The target is a bacterial glutaredoxin, and the binder is a nanobody whose residues are numbered sequentially along the chain shown.

Target sequence: MAKVRMYCTRFCPYCIMAIRLLTKKGQEIEKIFVDDDPSLRDHMIEESQGRTTVPQIFIDEAHIGGYTDMVQLDHNDALDSLLTAEAAI

Starting binder sequence: EVQLVESGGGLVQAGESLRLSCAASGSVSIILIMGWYRQPPGKQREGVAAILSDGRTAYAESVKGRFAISKANAKNTVYLQMNSLRPEDTAVYYCKVTLVRAIYWGQGTQVTVSS

Predicted structure:
Amino acid sequence: MAKVRMYCTRFCPYCIMAIRLLTKKGQEIEKIFVDDDPSLRDHMIEESQGRTTVPQIFIDEAHIGGYTDMVQLDHNDALDSLLTAEAAI
Amino acid sequence: EVQLVESGGGLVQAGESLRLSCAASGSVSIILIMGWYRQPPGKQREGVAAILSDGRTAYAESVKGRFAISKANAKNTVYLQMNSLRPEDTAVYYCKVTLVRAIYWGQGTQVTVSS
């Protein structure tokens, strides 16, 4: 299984939906909560190519983007391949 | 906005080797997955091998130990080394490149393995 890291806030609807999608696939998530933490939010922005919103999702350190980016990958049958290389074939 | 150029196919005899190449050019953002698929005559397209951005690989059971996928990140190029070829490996081979928002397929290259 891949290593998934996500910057999020506790009550963000897109964060909740992203967590649900990944959990449904059996994926463990390292959640980095940026609630009321300007320093951690600045770190997120640096890693996320300047994006300022949550969630920001990384799979094996590749920046995927937010929830809608991940859903696009899932719709194209690419998300499973990123999480488990065997799913690519 | 991304173009894939496949090369390396051809006609060989059973037991021989071929190396396929696929180079991505144009507006190439981060490549998440590069892979090879094949369509044997009269059959559905099937996955052969894939390599992820972190270097993890996967292979179809039928090619394990015979085929090796690799990449050159600086060239946005994926390779498939095909050893110990069998007549059953005869197919059109397609390169697939997955970006965050788009998937690109190559035009296909014919590999024919005669007995």

Every structure and outcome below is computed; no affinity has been measured, so the statements about binding are predictions.

Trial 1 applies L32S/R56K to the starting design. The pair is predicted to weaken binding by a wide margin. In the starting design, L32 in CDR1 packs against target residues I64, L73 and L82. R56 in CDR2 forms a salt bridge with the target's D60, hydrogen-bonds to the backbone of L82 and L83, and touches A2. The model cannot place the variant reliably, so its new contacts are unknown. Serine is smaller and more polar than leucine, which probably suits that greasy patch poorly, but the two effects cannot be separated. The starting design remains the running best.

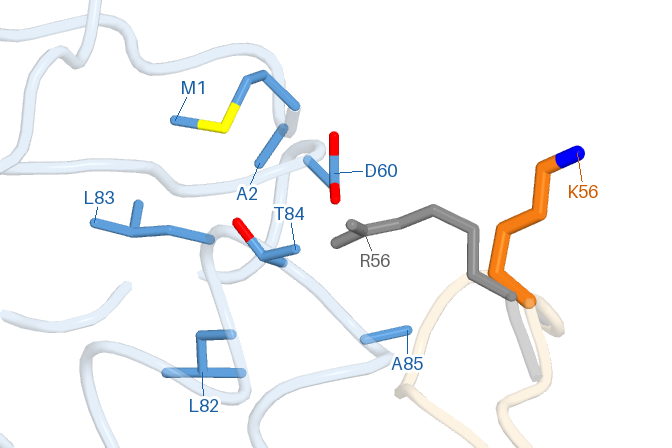
R56K, with the variant laid onto the earlier design's pose: old side chain gray, new one orange, and target residues including D60, L82 and L83 blue. Only one of the repeated predictions is pictured each time, with dashes for its possible hydrogen bonds; the discussion ignores those that don't recur across predictions.

Trial 2 makes a single mutation, L99S, in CDR3. It is disfavored by the calculation. L99 only grazes the target's L73, and the variant has no dependable placement from which to read what S99 does. Losing greasy surface near L73 may contribute, though so light a contact explains little. The starting design is kept.

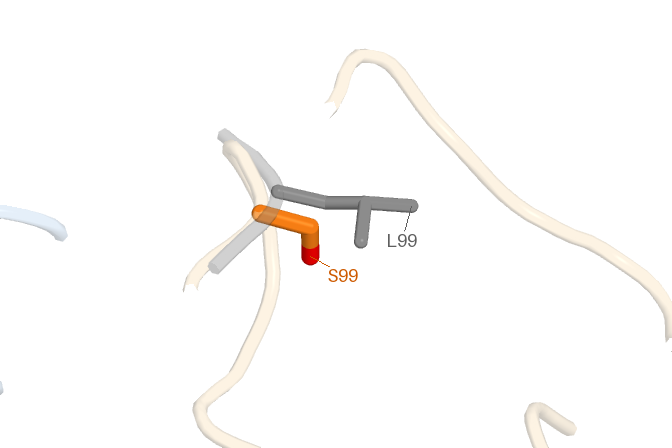
L99S in CDR3, with no target residue close enough to be drawn.

Trial 3 combines R56K with L99Q, again on the starting design. The calculation strongly favors this pair. K56 keeps the salt bridge with the target's D60 but gives up the arginine's backbone hydrogen bonds and its contact with A2. Q99 grazes L73 much as leucine did, while the binder's A58 loses its contact with I89. On paper the interface has shrunk, so the contacts do not explain the gain, and neither mutation can claim it alone. Both are carried forward in the new running best.

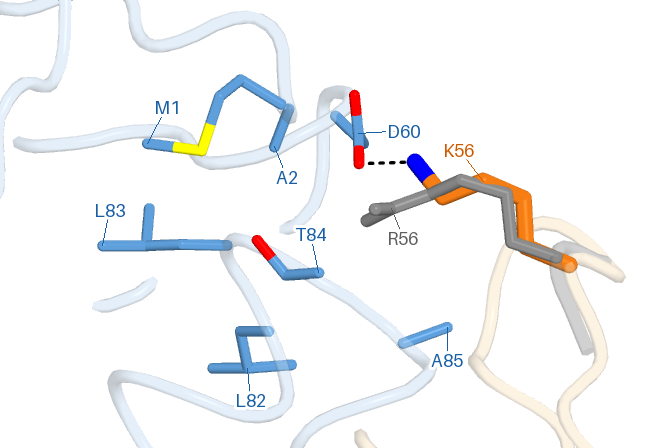
R56K in CDR2, drawn with target residues including D60, L82 and L83.

Trial 4 tests K56R/R101F on the running best, and the result is a large predicted weakening of binding. Before the change, K56 pairs with the target's D60, and R101 in CDR3 pairs with D69. Afterwards R56 turns to M1, packing there and hydrogen-bonding to its backbone, while F101 packs on L73. The whole binder shifts: L32 trades I64 and L73 for A62, and V100 loses D69. Phenylalanine carries no charge to offer D69, a likely part of the cost. Neither mutation is kept.

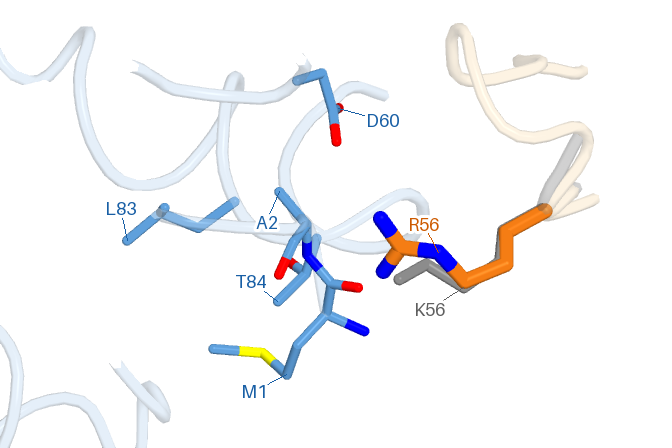
K56R, with the old binder laid onto the new pose, near target residues including M1, A2 and D60.

Trial 5 makes one mutation in CDR2, D54L. It is predicted to strengthen binding. D54 sits close to the target's D60, and both are acidic. L54 packs on D60 and the neighboring E61 instead. Relief of repulsion between like charges is the probable reason, and here a single mutation accounts for the whole change. D54L joins the running best.

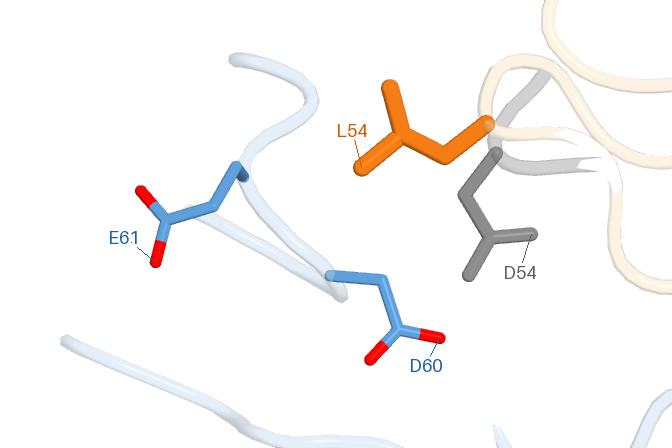
D54L in CDR2, beside target residues D60 and E61.

Trial 6 brings together L32A in CDR1 and Y59H in CDR2. The calculation strongly disfavors them. L32 fills the space around the target's I64, L73 and L82, whereas Y59 merely brushes I89. No trustworthy placement emerges for the variant, so the new contacts stay unread. Alanine has much less side chain to cover that greasy patch, a plausible cause, although Y59H may share the blame. The running best is unchanged.

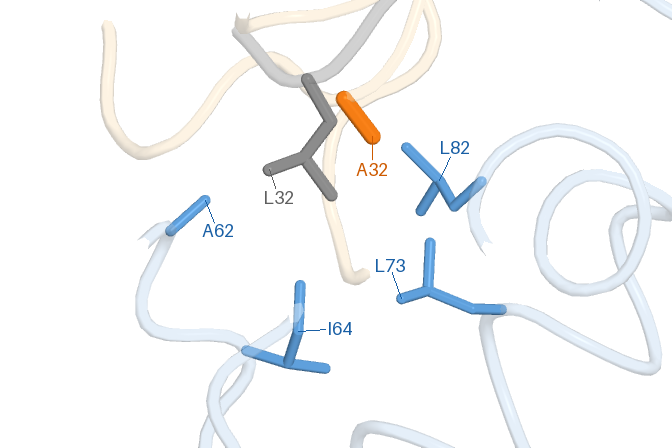
L32A in CDR1, near target residues A62, I64, L73 and L82.

Trial 7 pairs Y59Q with I103E, and it too is predicted to weaken binding, though less drastically. Q59 still brushes the target's I89, as tyrosine did. In CDR3, I103 packs on N76, and E103 finds no lasting partner on the target. Swapping a greasy side chain for a charged one may cost that packing, but the trial does not isolate it. Both mutations are dropped.

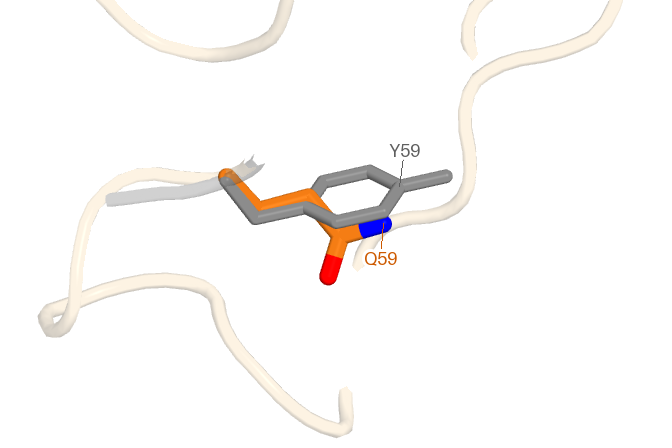
Y59Q in CDR2, with no target residue close enough to be drawn.

Trial 8 changes one CDR1 residue, I33T. The calculation disfavors it strongly. I33 packs against S81 and L82 on a target helix, and with threonine the model no longer settles on a reliable placement. Threonine is smaller and more polar, so it probably covers L82 less well. As the only mutation, I33T carries the whole predicted loss, and I33 stays.

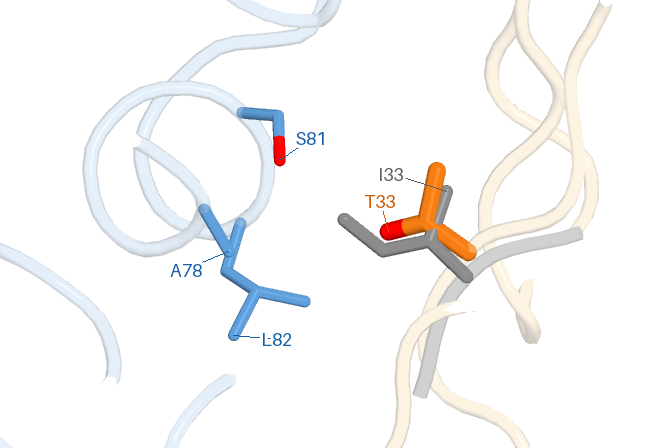
I33T in CDR1, near target residues A78, S81 and L82.

Trial 9 joins A50S in CDR2 to I103L in CDR3, and binding is predicted to weaken greatly. A50 lightly touches the target's A88 and I89; S50 lightly touches A87 and A88. L103 packs on N76 just as isoleucine does. Elsewhere, K56 loses its salt bridge with D60, A58 exchanges A85 for A87, and I33 gains A78. These modest rearrangements do not clearly account for so large a drop. The running best stands.

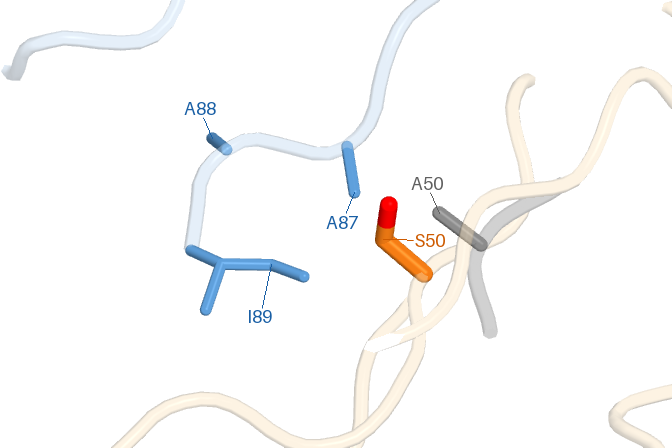
A50S in CDR2, near target residues A87, A88 and I89.

Trial 10 places L32K/I33M side by side in CDR1. The pair is strongly disfavored by the calculation. The two original residues cover I64, L73, S81 and L82 on the target, and the variant cannot be positioned dependably. A charged lysine is likely a poor match for the greasy surroundings of L32, while the share due to I33M is unknown. Neither mutation is adopted.

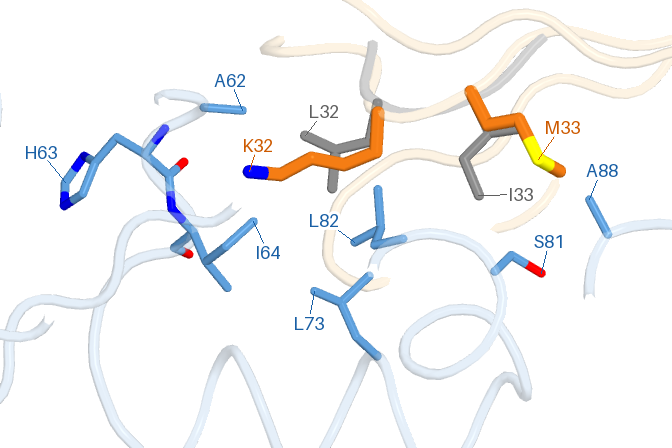
L32K and I33M, with the variant laid onto the earlier design's pose, near target residues including I64, L73, S81 and L82.

Trial 11 makes the single mutation Y59F in CDR2, and predicted binding is essentially unchanged. Both side chains brush the target's I89. Phenylalanine keeps the aromatic ring and loses only the hydroxyl, which therefore seems to matter little here. Tyrosine is retained.

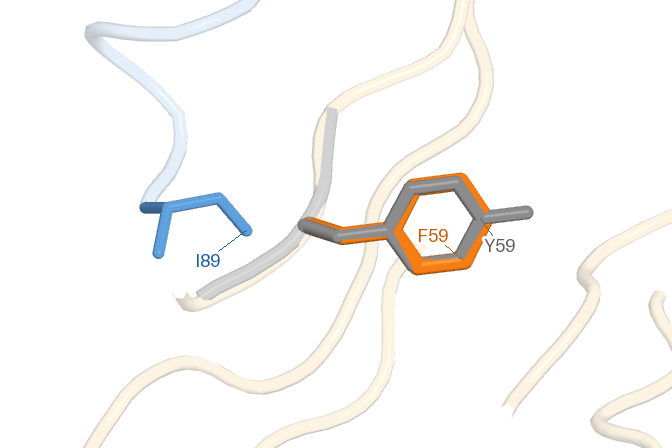
Y59F in CDR2, beside target residue I89.

Trial 12 introduces L52F/K56R, two CDR2 mutations, and is predicted to weaken binding. L52 packs on the target's L82 and A85; F52 reaches those and also S81 and A88. R56 keeps the salt bridge with D60, adds a hydrogen bond to the backbone of L82, and packs on A85. A58 gains I89 but loses E86. The contacts look richer, yet the prediction is poorer, and nothing in them explains why. L52 and K56 remain.

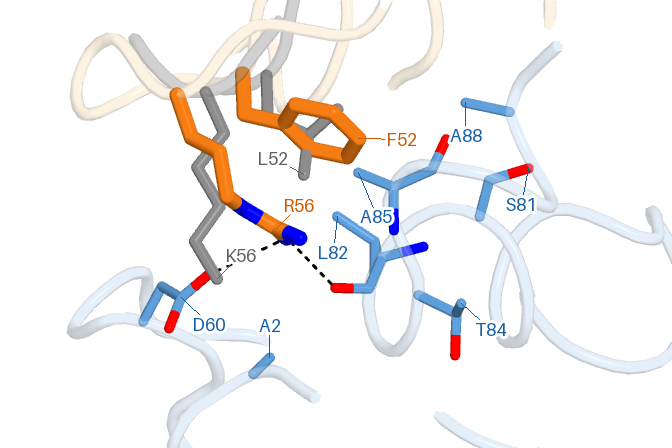
K56R and L52F, drawn with target residues including D60, L82, A85 and A88.

Trial 13 unites I33L in CDR1 with A58M in CDR2. The calculation puts it far behind the running best. I33 packs on S81 and L82, and A58 on A85 and E86, all on the target; the variant's own contacts cannot be read with any confidence. Methionine is much bulkier than alanine and may not fit there, but I33L could be equally responsible. Both original residues stay.

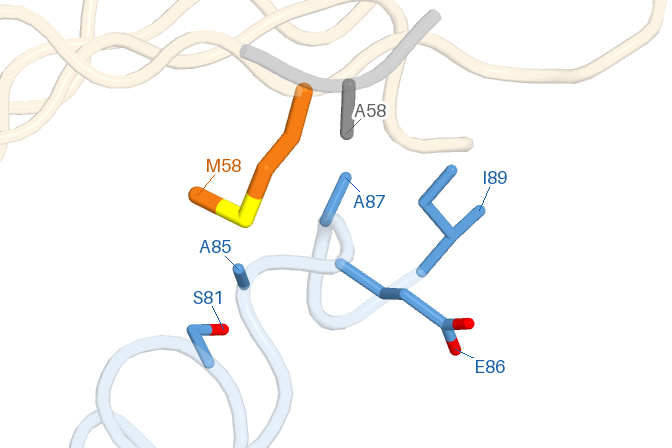
A58M in CDR2, near target residues including A85, E86 and I89.

Trial 14 tries S53N/K56S in CDR2 and leaves predicted binding about level. S53 just grazes the target's A62, and N53 has no steady contact. S56 gives up the salt bridge with D60 but hydrogen-bonds to the backbone of A85 and A87. Around them, L52 gains S81 and E86, I33 swaps L82 for A78, Y37 loses its hydrogen bond to the backbone of A88, and A58 loses A85. The new hydrogen bonds may offset the lost charge pairing. The running best is kept.

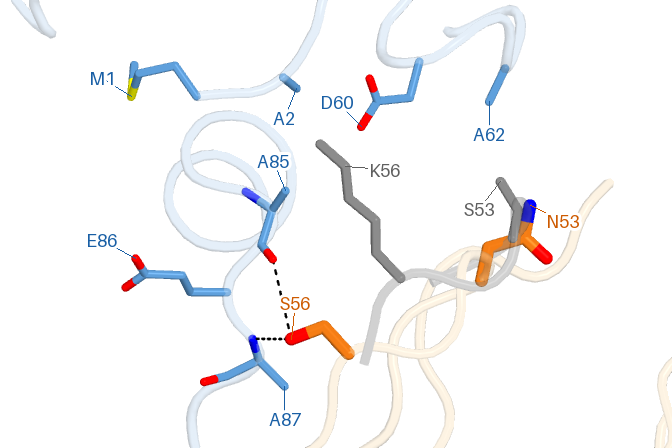
K56S and S53N, near target residues including D60, A62, A85 and A87.

Trial 15 sets L32S in CDR1 alongside S53R in CDR2, and again the prediction hardly moves. S32 only skims the target's A62 and L82, whereas R53 packs on D60. The binder shifts: I33 gains A88, L52 gains A2 and T84, K56 loses its salt bridge with D60, and V100 loses D69. A positive charge near acidic D60 may compensate for what leucine gave up, which could be why L32S is tolerated here but not in trial 1. Neither mutation is carried on.

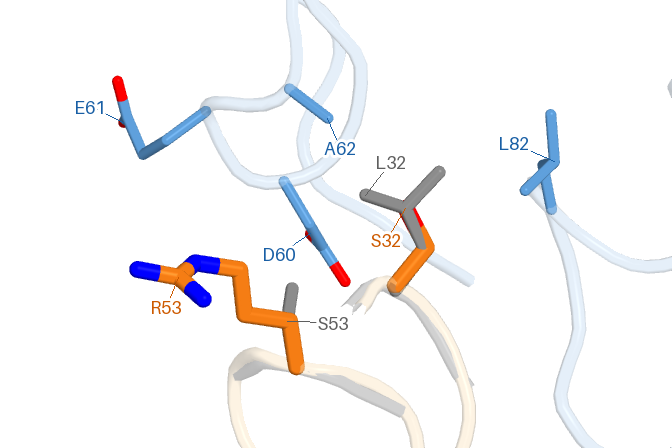
L32S and S53R, with the old binder laid onto the new pose, near target residues D60, E61, A62 and L82.

Trial 16 couples I30N in CDR1 with L54S in CDR2. The pair is favored by the calculation. I30 grazes the target's H63, while N30 grazes Q49 instead. S54 still packs on D60 but leaves E61. A small polar side chain may sit more comfortably than leucine beside this acidic stretch, though the gain belongs to the pair. Both mutations enter the running best.

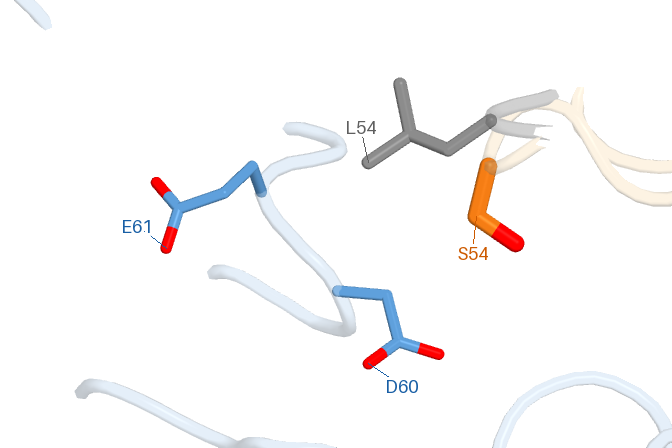
L54S in CDR2, beside target residues D60 and E61.

The design from trial 16 is the overall best, and it is predicted to bind far more strongly than the start. It carries I30N, D54S, R56K and L99Q.

Final binder sequence: EVQLVESGGGLVQAGESLRLSCAASGSVSNILIMGWYRQPPGKQREGVAAILSSGKTAYAESVKGRFAISKANAKNTVYLQMNSLRPEDTAVYYCKVTQVRAIYWGQGTQVTVSS

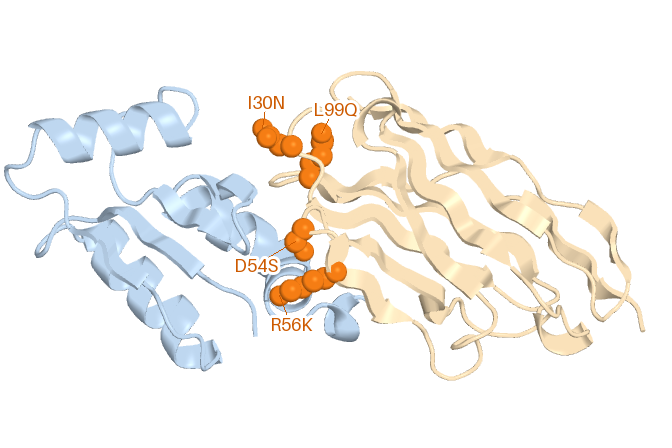
The whole final complex, target pale blue and binder pale orange, with the side chains that differ from the start as orange spheres.

For this target, the predictions favor a greasy CDR1 core resting on the helix around L82. I33 is the clearest case: threonine alone is costly, and the losing pairs with methionine or leucine give no reason to change it. L32 covers I64, L73 and L82; alanine and lysine appear only in losing pairs, and serine holds level only alongside S53R.

Near D60, the predictions favor avoiding an acid at position 54, where leucine and then serine do better. Lysine at 56 pairs with D60 and is the favored choice, although serine there holds level in one pair and arginine appears only in losing ones. In CDR3, R101 is worth keeping for D69, and I103 for N76, but the evidence against their replacements comes from paired mutations. At 99, serine alone is disfavored, while glutamine belongs to a winning pair.

L52 and A58 pack along the helix at A85, and their larger replacements, phenylalanine and methionine, also fail only in company. Position 59 accepts phenylalanine in place of tyrosine. Extra contacts are no guarantee of a better prediction: the richer interface of trial 12 loses, and the leaner one of trial 3 wins.